The target was acetyl-coenzyme A synthetase from Peptococcaceae, an enzyme that joins acetate to coenzyme A. The sequence used may represent just one domain of it.

Target sequence: MGVCSLRAVQEEMGLIDGRQRDGIVVDRQFVSYFLIESALLEYPGVIEAGAVSDCVDRQDPAESQVLRIFLSLDDSVKVDFEALQEGVKEYIRRKFGFKGPIIVREREKLPMTRSGKIMRTILKEWS

The starting design was a 64-residue minibinder with two helices: MAKRRRSRERLERRYRRIVYFIREIIYELRRLARSGADPRQYRELIEELRRLLRIYRYLRRLLQ

The two are predicted to dock like this:
Amino acid sequence: MGVCSLRAVQEEMGLIDGRQRDGIVVDRQFVSYFLIESALLEYPGVIEAGAVSDCVDRQDPAESQVLRIFLSLDDSVKVDFEALQEGVKEYIRRKFGFKGPIIVREREKLPMTRSGKIMRTILKEWS
Amino acid sequence: MAKRRRSRERLERRYRRIVYFIREIIYELRRLARSGADPRQYRELIEELRRLLRIYRYLRRLLQ
Repeated sequence: MGVCSLRAVQEEMGLIDGRQRDGIVVDRQFVSYFLIESALLEYPGVIEAGAVSDCVDRQDPAESQVLRIFLSLDDSVKVDFEALQEGVKEYIRRKFGFKGPIIVREREKLPMTRSGKIMRTILKEWS
Repeated sequence: MAKRRRSRERLERRYRRIVYFIREIIYELRRLARSGADPRQYRELIEELRRLLRIYRYLRRLLQ
């Protein structure tokens, strides 16, 4: 289905306030952290998910992105976290087409406001 | 007892997160409608909204 249609919609959104957008770029299309996090809630054993990224080459940010995923997990899947990490990475690559490094970490609880907003600045500090 | 309380807390946090997701998608749909975006660009977003509403209804039942 139209990954292009959703990504085109997200591309328009990224220019609303004139600041750095909360997402990654894949094949010249913007993919919000929000959509990545929502998709991760479908992954078995994931209770909470938070996403941020950085770039290692500021002169080529779209091609040097690193995606960082923080997960709160059900106890039943923690026994083989290494396998879960690889499964989550593959899931993200298939769903969104991201080809850069993906780093997955476990946390007991994600930094979330009462309204359910993920506090991105704290996720960046964890990175 | 601590396990039961932690499990309920996790459900409540997930509920808050799902409500936030739904509100964000509705906001984005409204913004796109005002901008005159091609309706076909909504389809994936609408399907995501449907999925989240099913999760929302499930979580509401568990938390009542």

The site combined a target helix carrying Phe34, Glu37, Ser38, Leu41 and Glu42, a strand carrying Ile47 and Glu48, and a loop running from Glu108 to Ile118. It mixed hydrophobic surface with charged side chains and exposed backbone. The binder's arginine-rich first helix made most of the contacts, while its second helix reached the target near Ser38 and Glu42.

All structures and outcomes here were computed, with each effect judged by comparing predicted interfaces rather than by experiment. Every variant was made from, and compared with, the working design, meaning the best one up to that point. Mutations always refer to the binder.

## Design 1: I18L

I18L, in the first helix, was predicted to be deleterious. Binder Ile18 had only grazed target Leu41, and with leucine there the complex could not be modelled reliably. So small a contact did not explain the result, though the two isomers differ in branching and may have fitted differently within the binder.

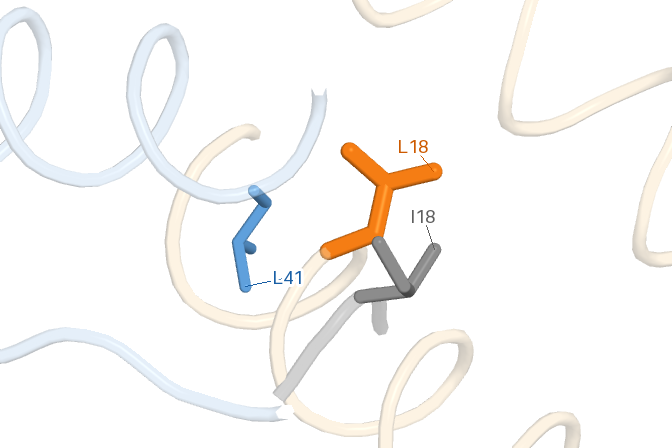
The I18L mutation beside target Leu41, with the old side chain in gray, the new one in orange and target residues in blue. Here and below, any dashes link polar atoms that lie close in one sampled model; the text goes by what most predictions agree on, which may be fewer bonds.

## Design 2: R17G/R31M

Predicted binding was weaker with R17G/R31M, both in the first helix. Binder Arg17 had formed a salt bridge with target Glu37, packed against Met112 and Ile118, and hydrogen-bonded to the backbone of Gly116. Binder Arg31 had only brushed target Val9 and Met13.

The variant had no dependable binding geometry. Glycine removes the side chain and tends to destabilize helices, making position 17 the likelier cause, but the two mutations were not separated.

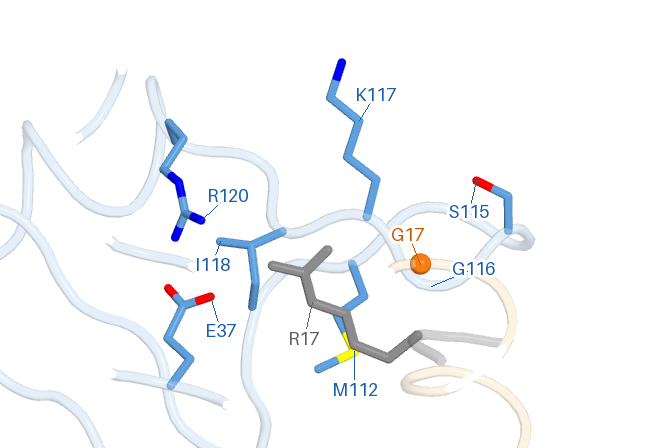
R17G with target Glu37, Met112, Gly116, Ile118 and Arg120.

## Design 3: R17A/L45V

The pair R17A/L45V was computed to be unfavorable. Alanine could offer little of binder Arg17's reach toward target Met112 and Ile118, while valine shortened binder Leu45, which had rested against target Leu6 from the second helix. Again the binder's placement was uncertain. Since alanine suits helices well, this hinted that position 17 needed bulk, although L45V may have contributed.

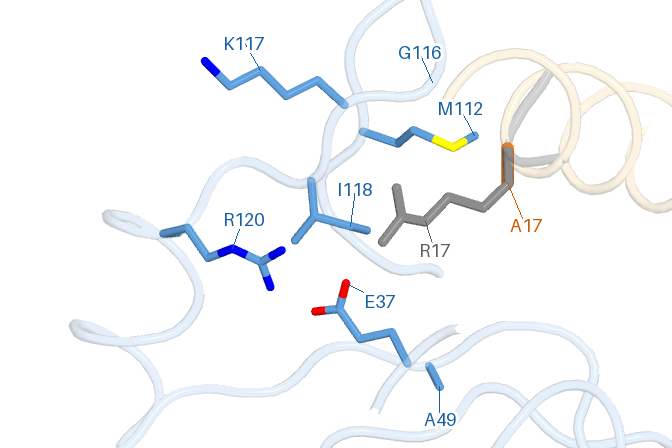
R17A, overlaid on the working design's pose, with target Glu37, Met112, Gly116 and Ile118.

## Design 4: I25M

The I25M variant was predicted to bind worse. Binder Ile25, in the first helix, had made no consistent contact with the target, and the methionine version gave no trustworthy complex. The contacts left this result unexplained.

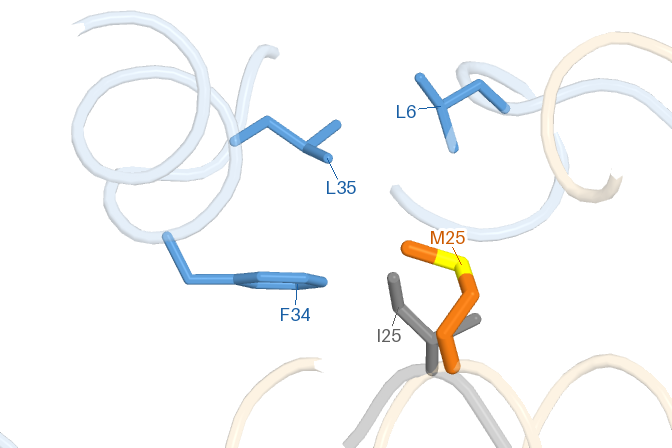
I25M with target Leu6, Phe34 and Leu35.

## Design 5: R14Y/R51Q

Together, R14Y/R51Q were predicted to weaken binding. Binder Arg14, in the first helix, had donated a hydrogen bond to the backbone of target Leu41. Binder Arg51, in the second, had hydrogen-bonded to target Ser38 and formed a salt bridge with Glu42.

Both positions lost a flexible, positively charged side chain, and the binder no longer settled into a clear position. Either loss could have been responsible.

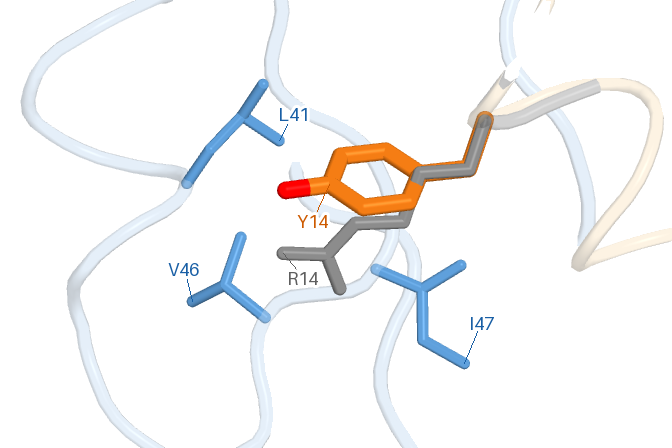
R14Y, overlaid on the working design's pose, with target Leu41, Val46 and Ile47.

## Design 6: R13E

R13E, a charge reversal in the first helix, was predicted to be deleterious. Binder Arg13 had lain against target Glu48, Lys109 and Met112, forming a salt bridge with Glu48 and a hydrogen bond to the backbone of Leu110.

No reliable complex emerged with glutamate. It might have suited the nearby target Lys109, but it would face a like charge in Glu48 and could not donate the hydrogen bond, which probably mattered more.

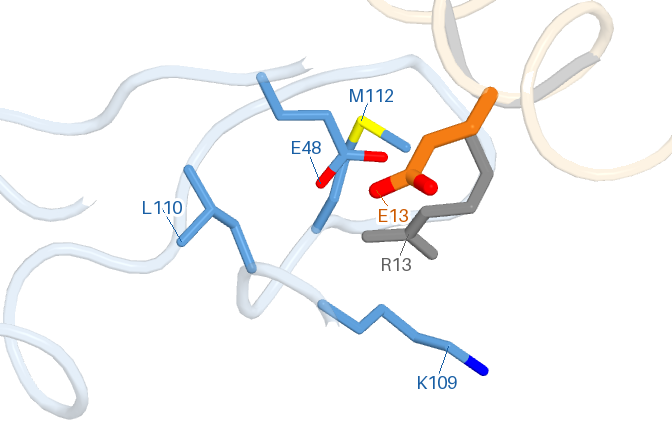
R13E, overlaid on the working design's pose, with target Glu48, Lys109, Leu110 and Met112.

## Design 7: E9K

With E9K, predicted binding was weaker. Binder Glu9, one helical turn before Arg13, had formed a salt bridge with target Lys109. Lysine left the binding geometry unresolved, plausibly because it turned an attraction into a repulsion and added positive charge to an already crowded stretch of arginines.

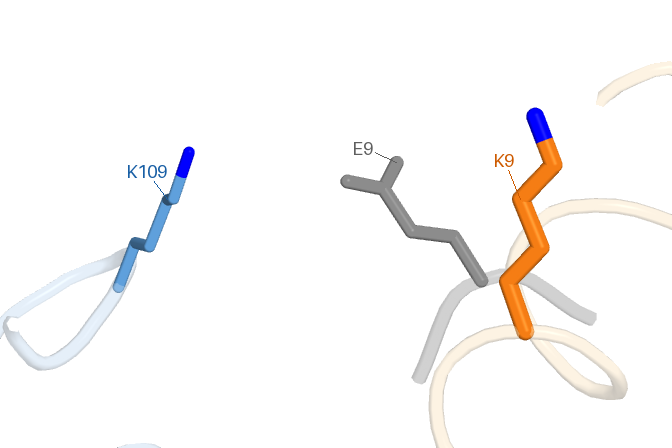
E9K with target Lys109.

## Design 8: E24K

E24K was predicted to strengthen binding. Binder Glu24, farther along the first helix, had simply packed against target Phe34. Lysine kept that contact, added packing against target Met13 and formed a salt bridge with target Asp17. Elsewhere, binder Arg13 lost its contact with target Met112.

Lysine seemed to suit this spot because its hydrocarbon stem could lie on nonpolar surface while its charged tip reached an acid. E24K was carried forward into the working design.

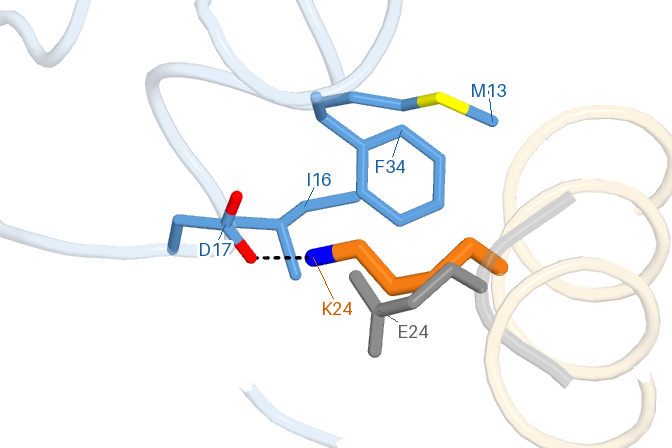
E24K with target Met13, Ile16, Asp17 and Phe34.

## Design 9: R51S

The second-helix mutation R51S was computed to be unfavorable. Binder Arg51 had packed against target Glu42 and formed a salt bridge with it, whereas serine made only a hydrogen bond to that residue.

Other contacts shifted too: binder Arg10 gained a salt bridge with target Asp75 and binder Arg13 regained target Met112, while binder Arg16 came away from target Met112 and Arg114. The simplest reading was that a short, neutral side chain could not replace arginine's reach and charge.

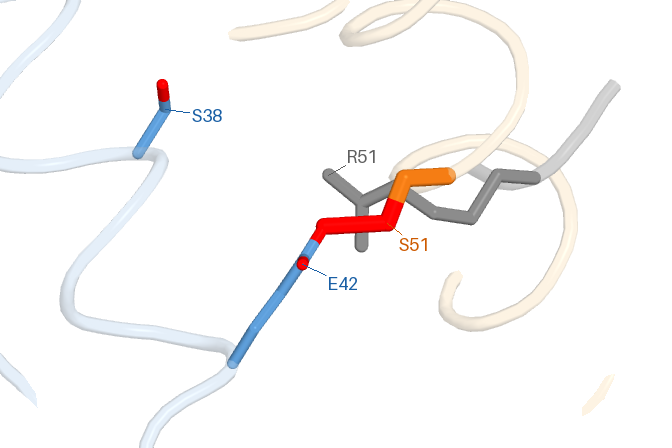
R51S with target Ser38 and Glu42.

## Design 10: Y20H/K24H

The double mutant Y20H/K24H was predicted to bind far worse. Binder Tyr20, in the first helix, had packed against target Phe34 and the loop residues Ser115, Gly116 and Lys117. Binder Lys24 had contacted target Met13, Phe34 and Asp17.

The variant could not be placed with confidence. Histidine is smaller than tyrosine, shorter than lysine and mostly uncharged at neutral pH, so both the loop packing and the salt bridge may have suffered. Their separate effects remained unknown.

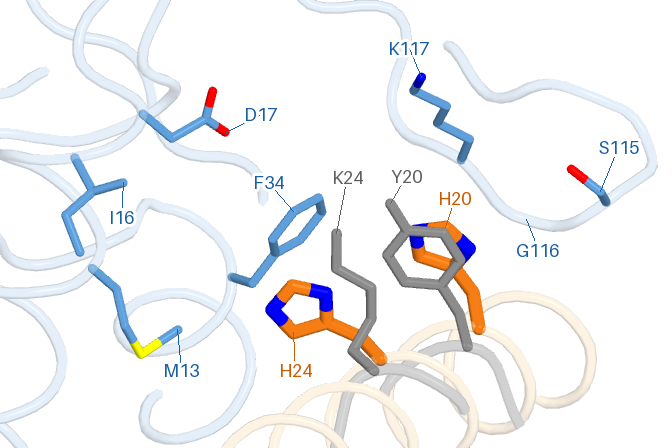
Y20H/K24H with target Met13, Asp17, Phe34, Ser115, Gly116 and Lys117.

## Design 11: R17M

R17M was predicted to be beneficial. Methionine gave up binder Arg17's salt bridge with target Glu37 and its hydrogen bond to Gly116, but kept the packing against Met112 and Ile118 and extended it to target Leu41 and Glu48. Binder Ile18 also settled against target Leu41, and binder Arg10 gained a salt bridge with target Asp75. On the other side of the balance, binder Arg16 lost target Met112, and binder Arg51 came near the like charge of target Lys95.

Taken with the glycine and alanine designs, this suggested that position 17 needed to fill a largely hydrophobic space more than it needed a charge. R17M joined E24K in the working design.

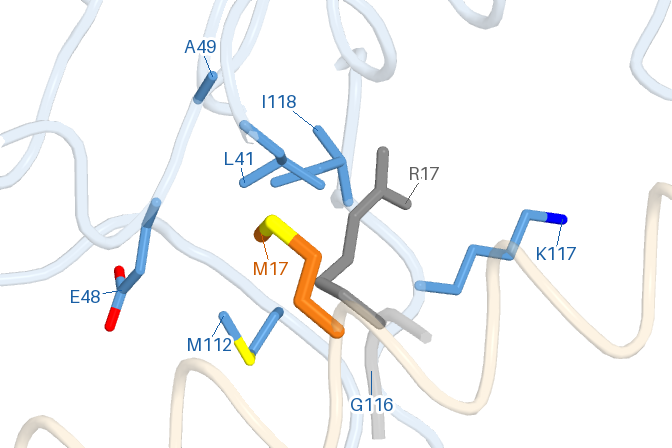
R17M with target Leu41, Glu48, Met112, Gly116 and Ile118.

## Design 12: R6H/E9D

Predicted binding was much weaker after R6H/E9D, near the start of the first helix. Binder Arg6 had formed a salt bridge with target Glu108 in the working design, and histidine made a hydrogen bond in its place. Binder Glu9 had paired with target Lys109, but aspartate held no lasting contact.

Aspartate kept the charge but is one methylene shorter, so reach appeared to matter here. Both salt bridges disappeared together, and the loss could not be assigned to either alone.

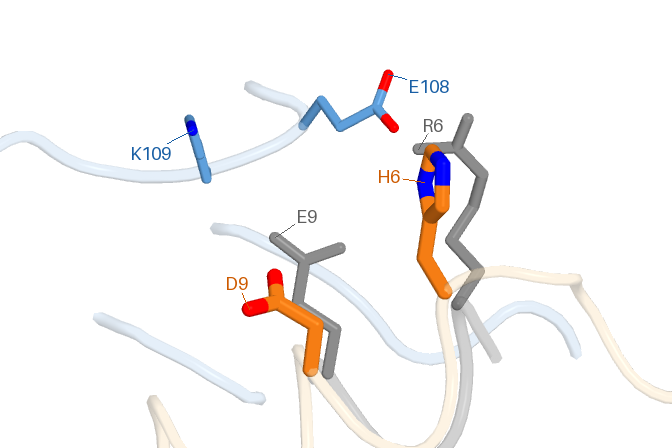
R6H/E9D with target Glu108 and Lys109.

## Design 13: R6T/R51Q

R6T/R51Q was computed to be strongly unfavorable. It removed the charges that had paired binder Arg6 with target Glu108 and binder Arg51 with target Glu42, and no convincing complex remained. Glutamine would have eased the repulsion from target Lys95, but any such relief was evidently insufficient. The result agreed with R51S, though it did not isolate either position.

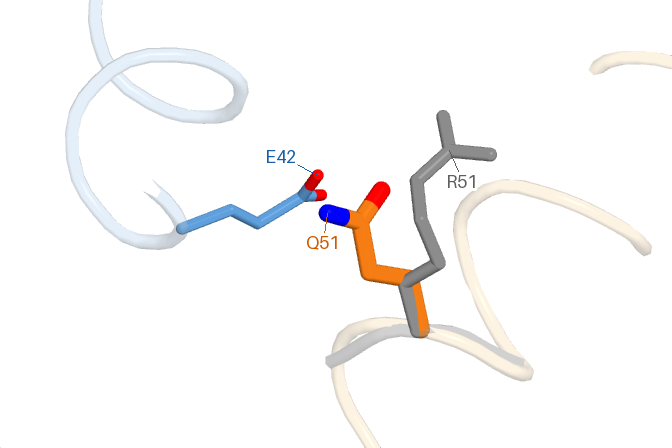
R51Q, overlaid on the working design's pose, with target Glu42.

## Design 14: R14L/Y20Q

The combination R14L/Y20Q was predicted to weaken binding greatly. In the working design, binder Arg14 had hydrogen-bonded to the backbone of target Leu41, Val46 and Ile47 and packed against Ile47. Binder Tyr20 had lain against target Gly116 and Lys117.

Leucine's side chain cannot donate hydrogen bonds and glutamine lacks tyrosine's flat ring. Either change might have accounted for the variant's uncertain placement.

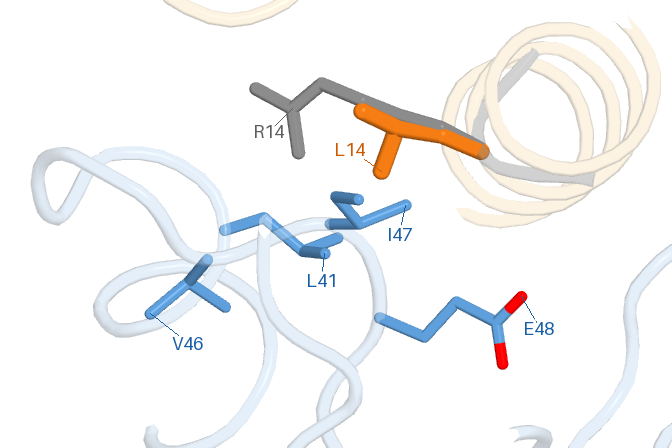
R14L within R14L/Y20Q, overlaid on the working design's pose, with target Leu41, Val46, Ile47 and Glu48.

## Design 15: R14L

R14L alone was predicted to be highly deleterious. Even with binder Tyr20 intact, the complex could not be modelled reliably, so this mutation was enough to cause a large loss and the effect of Y20Q remained open. Leucine might still have packed against target Ile47, but it would have left the neighboring backbone carbonyls without their hydrogen-bond donor.

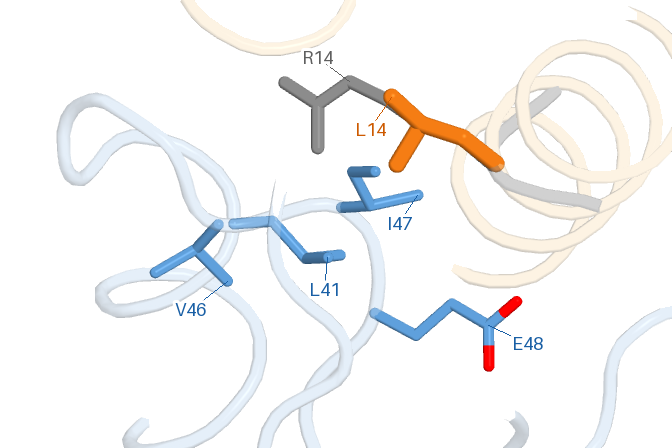
R14L, overlaid on the working design's pose, with target Leu41, Val46, Ile47 and Glu48.

## Design 16: L52T

With L52T in the second helix, the binder was predicted to bind worse. Leucine and threonine both made only glancing contact with target Ser38, and binder Arg10 gained a hydrogen bond to target Ser72, so the contacts did not account for the decline. Threonine's poorer helix propensity was one possible cause.

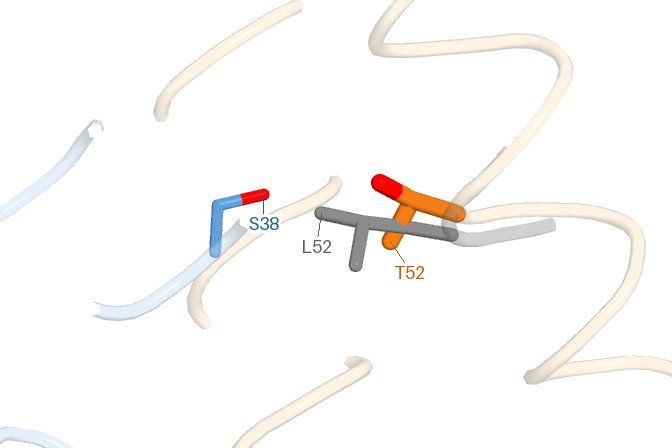
L52T with target Ser38.

## Design 17: R14K/E28L

Predicted binding was stronger with R14K/E28L. Binder Lys14 kept arginine's hydrogen bonds to the backbone of target Leu41 and Val46 and its packing against Ile47, losing the hydrogen bond to Ile47. Farther along the first helix, binder Glu28 had made no stable contact in the working design, whereas leucine packed against target Ile16.

Unlike leucine at position 14, lysine preserved a charged donor, while Leu28 added a hydrophobic contact. Neither mutation was tried alone, so the gain belonged to the pair, and both were kept.

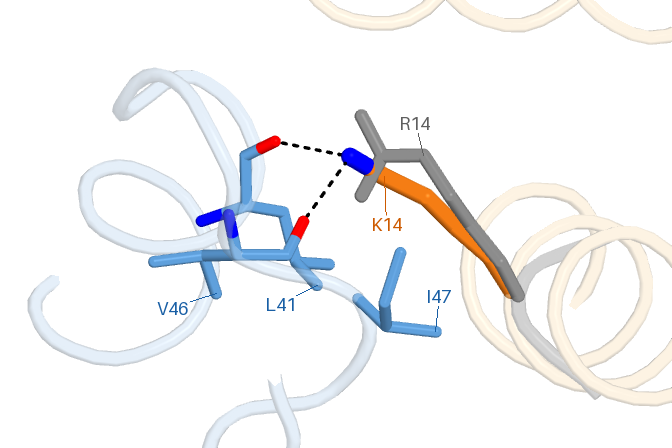
R14K with target Leu41, Val46 and Ile47.

## The final design

Design 17 was the best overall. It carried R14K/R17M/E24K/E28L, had a confidently modelled interface and was predicted to bind far better than the starting design.

Final sequence: MAKRRRSRERLERKYRMIVYFIRKIIYLLRRLARSGADPRQYRELIEELRRLLRIYRYLRRLLQ

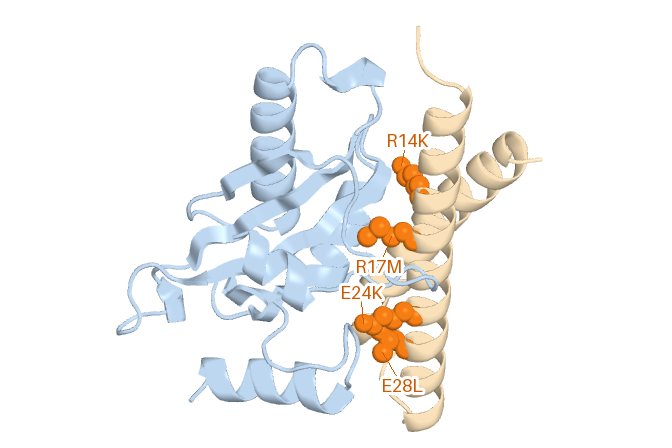
The final complex, with the target in pale blue, the binder in pale orange and the side chains that differ from the start as orange spheres.

## What the target wanted from a binder

The predictions favored a helix with a hydrophobic middle. Binder Met17 packed among target Leu41, Met112 and Ile118, flanked by binder Ile18 on target Leu41, binder Tyr20 on the Ser115 to Lys117 loop, and binder Phe21 and Ile25 on target Phe34. Binder Leu28 extended this surface to target Ile16. Phe21 was never varied, so its role rested on contacts alone.

Around that center, the predictions favored long charged side chains matched to their partners. Binder Arg6 and Arg10 paired with target Glu108, binder Arg13 with target Glu48, binder Lys24 with target Asp17, and binder Arg51 with target Glu42. Position 14 did best with lysine or arginine donating hydrogen bonds to the target backbone. Glutamate was also preferred at position 9, although its salt bridge with target Lys109 was not evident in the final model.

The predictions argued against charge reversal at binder positions 9 and 13, leucine at 14 and serine at 51. Designs that included a tiny residue at 17, a shorter one at 6 or 9, or a replacement for Tyr20 also fared worse, though always alongside another mutation. Even modest changes at Ile18, Ile25 and Leu52 were computed to be unfavorable, so a position with little target contact was not necessarily free to change.